A leucine on a helix otherwise rich in charged side chains marks the site on this target, a HIT family protein from Curtobacterium. The binder is a nanobody, numbered sequentially along its chain rather than by an antibody scheme. All structures and binding outcomes here are computer predictions, not measurements.

Target sequence: MPTDCVFDDVPRASRLVEDGLVVALLDVNPVSPGHSLVVPKRHVVSWFEATADEVAAMTRLVRALKLVLDDRYRPDGYNVGFNDGSAAGQTVFHAHLHVIPRYGGDVPDPAGGIRHTVPGRGYYSPGTRPSHP

Starting nanobody: QVQLVESGGGLVQAGDSLRLSCAASGLTVSDSVTGWFRQAPGREREFVASISDDESTIYGTDSVKGRFAISRDNAKNTMYLQMNSLKPEDTAVYYCAAVPLSPREPPPTYWGQGTQVTVSS

A model of the two together, with the target as the first chain:
């Protein structure tokens, strides 16, 4: 049967780094230069259903991927995370870890980071954002 | 302050083996993600292999996997790349790189100056 999942057959030319269990590739809809995905080769929908070996392999591959992205894009930081489940915005039901390079000045105020996935809740309480160095 | 120094490059024939060394100072290789990259003339620099703090290894392409082996000697604070069954397409400048594991802002990647490997047919 044909597969409907884009991550089931990642083309070899698209693979940035890989090992026996996991692979990294550039996101085809990047939000920043170098926006990448780390993906288990086994079709598993949720990060929470990955085996312990898969979880460890994904973590290690992210570290190797950082070497590659630092070399190619020289970012100033990263946001790293999953959208797990429809309520969190998952639209491809094969677990994929987003690795999003960040660059100084790419947004006016990056404080809060991933917290901004819930609109209006990204900053810590108004007036309580850290004002010390 | 941080310094990575490659050695062991040279001119060899296809089928030969070569071992590259990367001696580190100013950082501890066992507390870093360290690796090798290579750059052939007219090409972008490409990832060859990395070794993590827990000694797990990642290799960049199937063509190097099985022929190349990354390792380290923590007592000498040195990383190695054993290259076997060398082919002319392995001709490149080989660079070692390291990223210290740090709880601060993303640490920079430190790079060596490179060592030339030339494989003649």
């Amino acid at each position: 049967m044909p597969t409907d999942c884009v991550f089931d057959d990642v083309p070899r030319a698209s693979r940035l780094v890989e090992d026996g269990l996991v692979v990294a590739l550039l996101d085809v809809n990047p939000v920043s230069p170098g926006h990448s995905l780390v993906v288990p080769k086994r079709h598993v929908v949720s990060w929470f259903e990955a085996t312990a070996d898969e979880v460890a392999a994904m973590t290690r591959l992210v570290r190797a991927l950082k070497l590659v992205l630092d070399d190619r894009y020289r970012p100033d930081g990263y946001n790293v995370g999953f959208n797990d489940g429809s309520a969190a915005g998952q639209t491809v039901f094969h677990a994929h870890l987003h690795v999003i390079p960040r660059y100084g000045g790419d947004v006016p105020d990056p404080a809060g980071g991933i917290r901004h996935t819930v609109p209006g809740r990204g900053y810590y309480s108004p007036g309580t954002r850290p004002s010390h160095p | 302050q941080v310094q990575l120094v490659e050695s062991g490059g040279g001119l060899v024939q296809a089928g030969d083996s070569l071992r590259l060394s990367c001696a580190a100072s100013g950082l501890t290789v066992s507390d870093s993600v360290t690796g090798w990259f290579r750059q052939a003339p007219g090409r972008e620099r490409e990832f060859v292999a990395s070794i993590s703090d827990d000694e797990s290894t990642i290799y960049g392409t199937d063509s190097v996997k099985g022929r190349f082996a990354i390792s380290r000697d923590n007592a000498k604070n040195t990383m190695y790349l054993q290259m076997n069954s060398l082919k002319p397409e392995d001709t490149a400048v080989y660079y070692c790189a390291a990223v210290p594991l740090s709880p601060r802002e993303p640490p920079p990647t430190y790079w060596g100056q490179g060592t030339q490997v030339t494989v003649s047919s």

In the starting model, binder residues V33, F37 and V99 surround that leucine, target L67. Binder F47 and I58 cover neighbouring, largely nonpolar surface, while binder R45, D53 and D62 form salt bridges with target D71, R63 and R12, respectively. Each variant is built on the running best and compared with it.

## Variant 1: I58L

I58L in CDR2 is predicted to weaken binding greatly. The isoleucine rests against target D19, L61 and A64, whereas with leucine the model finds no reliable complex. The two side chains are equally large and similarly hydrophobic, so the position of the branch probably matters.

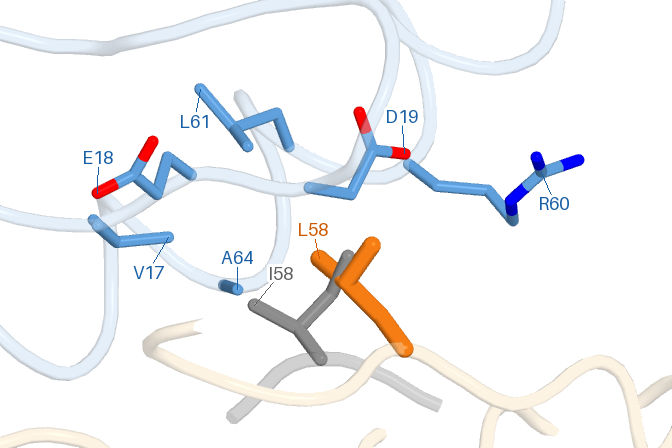
I58L near target V17, E18, D19, R60, L61 and A64, with the old side chain gray, the new one orange and target residues blue. The close-ups each come from a single predicted structure, whose polar contacts are dashed; the description keeps to bonds found in a majority of the models.

## Variant 2: S52R

With S52R in CDR2, the nanobody is far less likely to bind, by the model. The serine only grazes target R63, and the variant cannot be placed with confidence. A long cationic side chain may crowd and repel the target's nearby arginines.

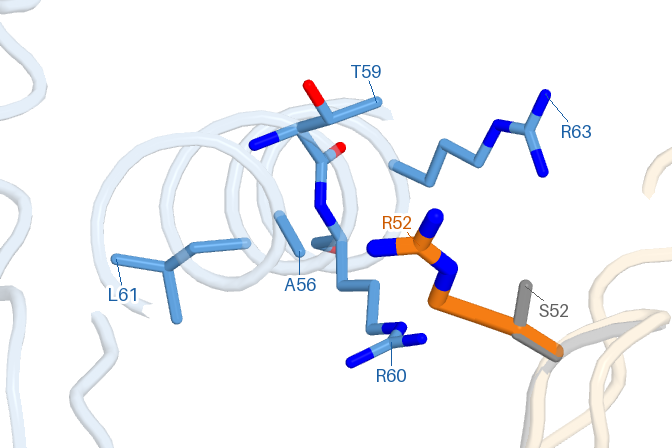
S52R laid onto the earlier design's pose, with target A56, T59, R60, L61 and R63.

## Variant 3: D53P

D53P in CDR2 is expected to reduce affinity. It removes the carboxylate that pairs with target R63, and no dependable pose emerges. Either the lost charge or proline's constraint on the backbone could be responsible.

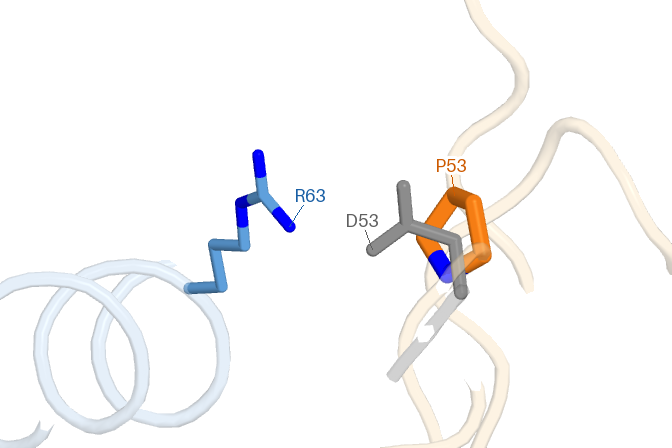
D53P beside target R63.

## Variant 4: D54T/S56V

The CDR2 pair D54T/S56V is predicted to bind much more weakly. Beforehand, binder D54 lightly touches target R60 and S56 lies against it; afterwards, the docking is uncertain. Reduced polarity beside an arginine is a plausible cause, but the two substitutions are not tested separately.

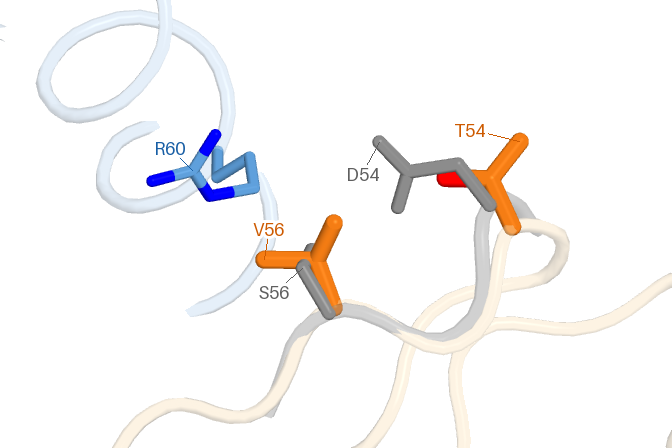
D54T/S56V beside target R60.

## Variant 5: S50L

S50L, at the start of CDR2, is expected to hurt considerably. The serine makes marginal contact with target A64 and L67, and the leucine variant yields no convincing complex. Although this surface is nonpolar, there may be too little room for a larger side chain.

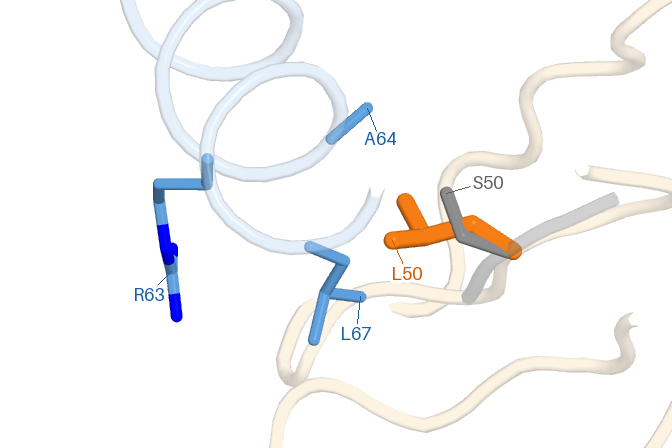
S50L with target R63, A64 and L67.

## Variant 6: T34F

T34F in CDR1 leaves predicted affinity about the same. Either side chain merely brushes target L67. Elsewhere, binder S52 replaces S56 against target R60, and binder Y59 gains a backbone hydrogen bond with target E18, without net benefit. The starting design remains the running best.

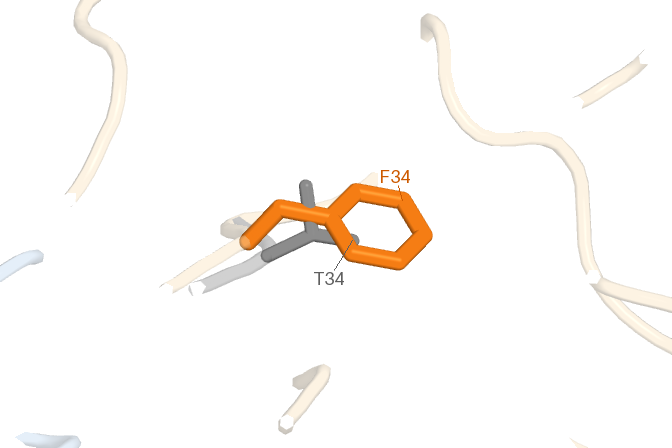
T34F, with no target residue close enough to be drawn.

## Variant 7: V99D

V99D in CDR3 is expected to enhance affinity greatly. Valine sits against target L67, whereas aspartate forms a salt bridge with target K66. Binder S52 also gains a hydrogen bond to target R63, and binder T109 settles against target D70. The new charge pair appears to outweigh both the lost hydrophobic contact and the aspartate's closeness to negatively charged D70. V99D is carried forward.

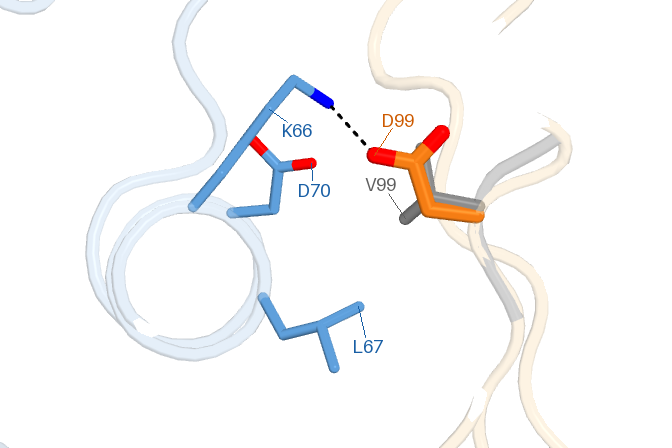
V99D with target K66, L67 and D70.

## Variant 8: S56N

Adding S56N in CDR2 is predicted to strengthen binding. Asparagine keeps the contact with target R60 and adds a hydrogen bond to it, as suits an amide beside a guanidinium group. That may explain the gain, which comes even though binder S52 and D53 lose their polar links to target R63 and binder I58 leaves target D19. S56N joins the running best.

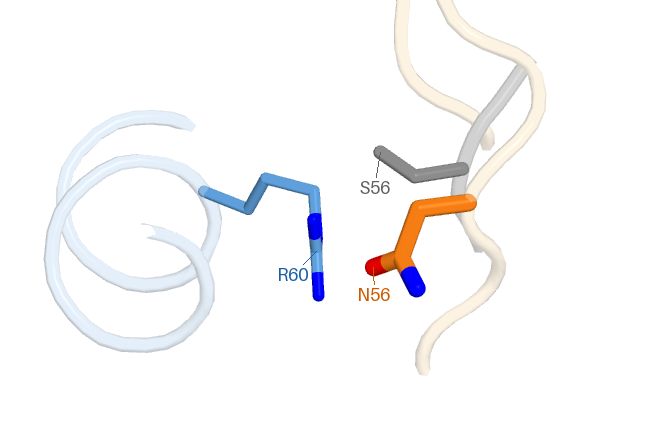
S56N beside target R60.

## Variant 9: T34M/T57P

T34M/T57P, spanning CDR1 and CDR2, is predicted to bind more tightly. Position 34 still only skims target L67, and position 57 makes no lasting target contact before or after. The effect therefore seems indirect, perhaps through the shape of CDR2: binder D53 regains its salt bridge with target R63, D54 meets target R60, and I58 returns to target D19, although N56 loses its hydrogen bond. Neither substitution can be credited alone, and both are kept.

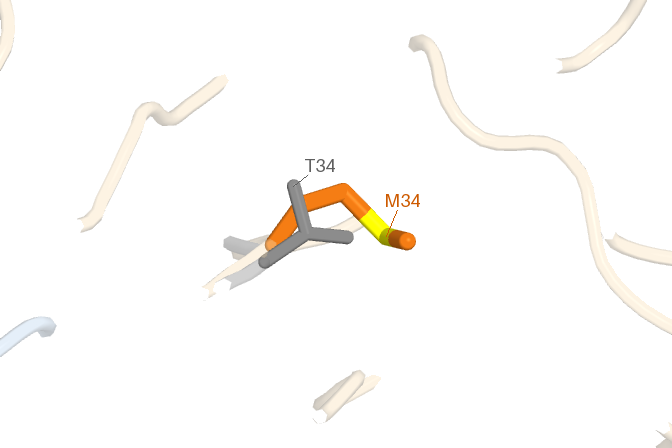
T34M, with no target residue near enough to be shown.

## Variant 10: P107S/P108E

Predicted binding is essentially unchanged by P107S/P108E in CDR3. Serine turns a glancing contact with target K66 into a hydrogen bond, and glutamate just reaches the same lysine, where P108 had no steady contact. Binder S52 also hydrogen bonds to target R63. These additions bring no clear advantage, and the pair is not retained.

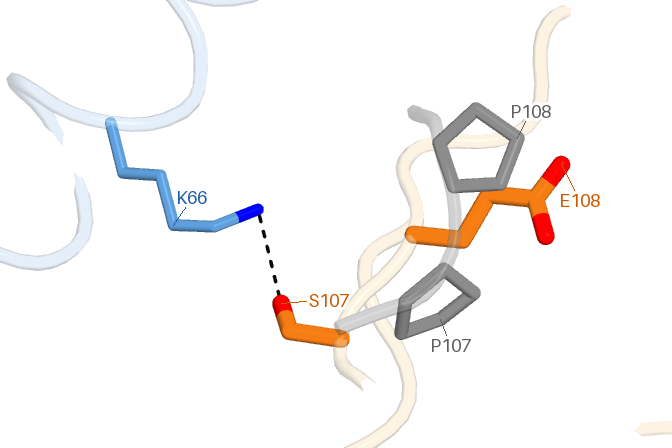
P107S/P108E beside target K66.

## Variant 11: P107S

P107S alone is expected neither to help nor to hurt. A backbone hydrogen bond to target K66 replaces the proline's faint contact. Such a bond may be worth little where water can offer a similar one, and the running best stands.

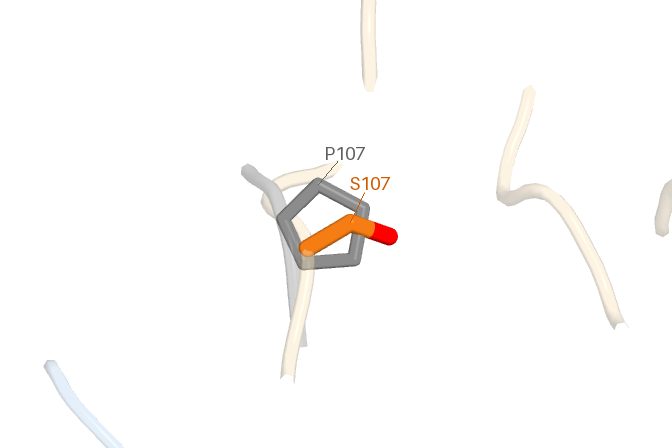
P107S, with no target residue within drawing range.

## Variant 12: P100H

P100H in CDR3 is expected to reduce affinity sharply. Neither residue makes steady contact with the target, although neighbouring binder L101 loses its contact with target R63. The contacts do not readily explain so large a drop; the proline may hold the loop in shape next to D99.

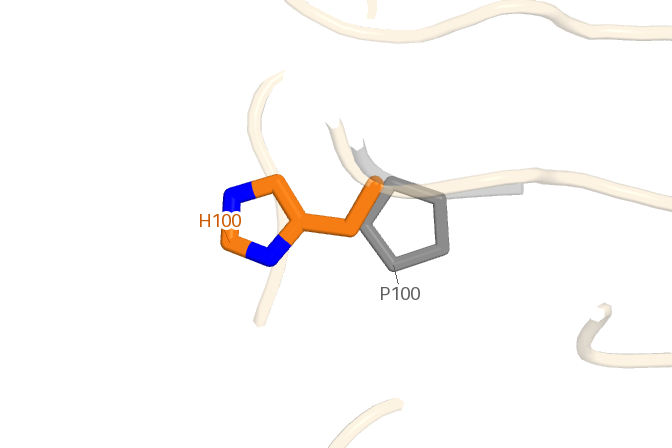
P100H, with no target residue close enough to appear.

## Variant 13: P108E

With P108E alone, the nanobody is about as likely to bind as before, by the model. Proline has no persistent target contact, and glutamate only grazes target D70, forming no salt bridge. The position seems peripheral, and the substitution is not kept.

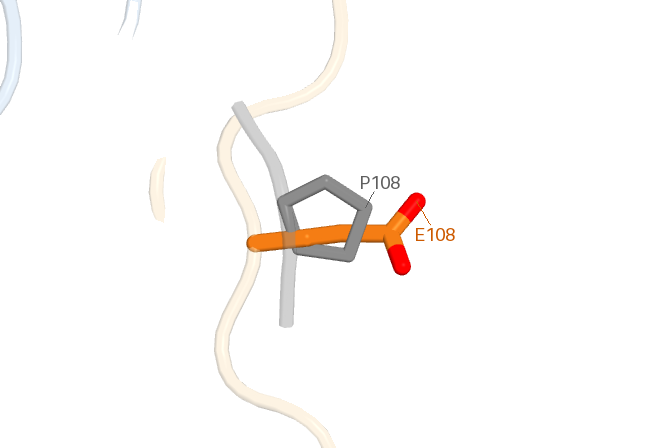
P108E, with no target residue near enough to be drawn.

## Variant 14: I58S

I58S in CDR2 is predicted to weaken binding. Isoleucine in the running best nestles against target D19, R60, L61 and A64, while serine makes only slight contact with V17, E18, L61 and A64. Other contacts shift, including a new backbone hydrogen bond between binder Y59 and target E18, but apparently do not make up for the lost nonpolar bulk. Isoleucine stays.

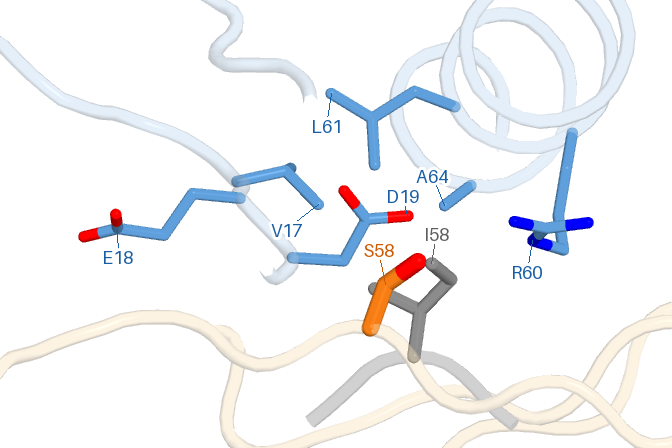
I58S with target V17, E18, D19, R60, L61 and A64.

## Variant 15: D54P/L101G

D54P/L101G, in CDR2 and CDR3, makes little difference to predicted affinity. Binder position 54 gives up its packing and salt bridge with target R60, and position 101 no longer touches target R63. Binder D53 switches its salt bridge from R63 to R60, which may partly compensate. The pair is not carried forward.

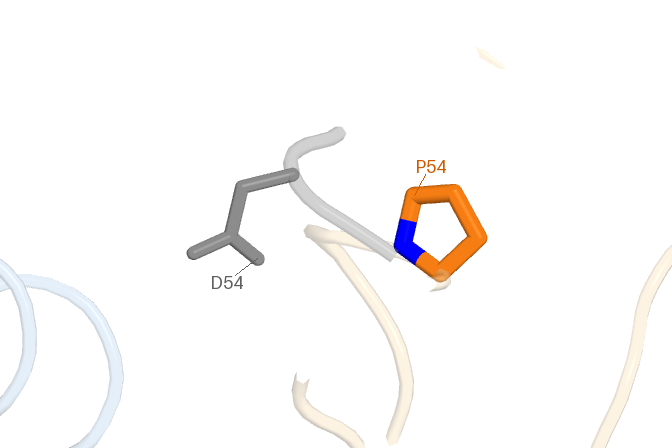
D54P, with the old binder laid onto the new pose and no target residue close enough to be drawn.

## Variant 16: D99V

The CDR3 reversion D99V is expected to hurt. Valine lies against target K66 and L67 but cannot form the aspartate's salt bridge with K66. Together with variant 7, this suggests that charge pairing is worth more here than hydrophobic contact.

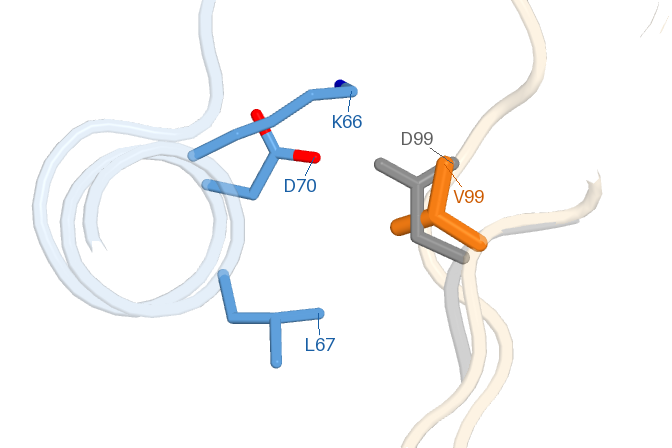
D99V with target K66, L67 and D70.

## The resulting design

The overall best is variant 9, which carries T34M/S56N/T57P/V99D. Its interface is modelled with confidence, and it is predicted to bind far more tightly than the starting nanobody.

Final sequence: QVQLVESGGGLVQAGDSLRLSCAASGLTVSDSVMGWFRQAPGREREFVASISDDENPIYGTDSVKGRFAISRDNAKNTMYLQMNSLKPEDTAVYYCAADPLSPREPPPTYWGQGTQVTVSS

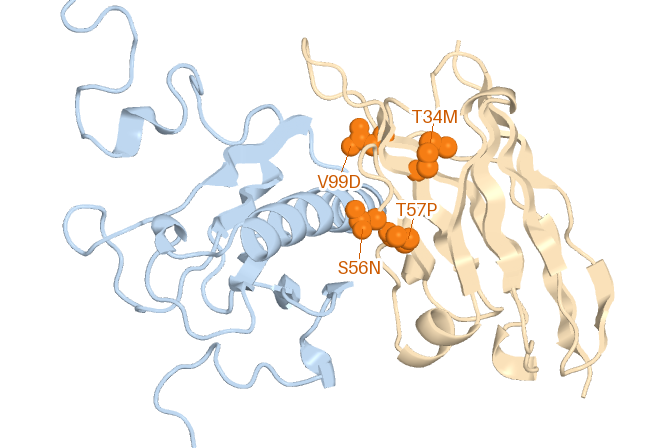
The whole final complex, with the target pale blue, the binder pale orange and side chains that differ from the start as orange spheres.

The predictions favor a hydrophobic centre bordered by polar partners for the target's charges. Binder V33, F37 and F47 cover target L67, V68 and V17, while binder R45, T109 and W111 meet target D70 and D71, although none of these positions is varied. The clearest preferences are for aspartate at binder position 99, facing target K66, asparagine at 56, facing R60, and isoleucine at 58, against L61 and A64. Acidic binder D53 and D54 complement target R63 and R60, with some freedom in how they pair, and binder M34 and P57 are favored together.

The predictions argue against leucine at binder position 50, arginine at 52, proline at 53, leucine or serine at 58, the D54T/S56V pair, and histidine in place of P100. Extra polar contacts from positions 107 and 108 are tolerated but offer no expected gain.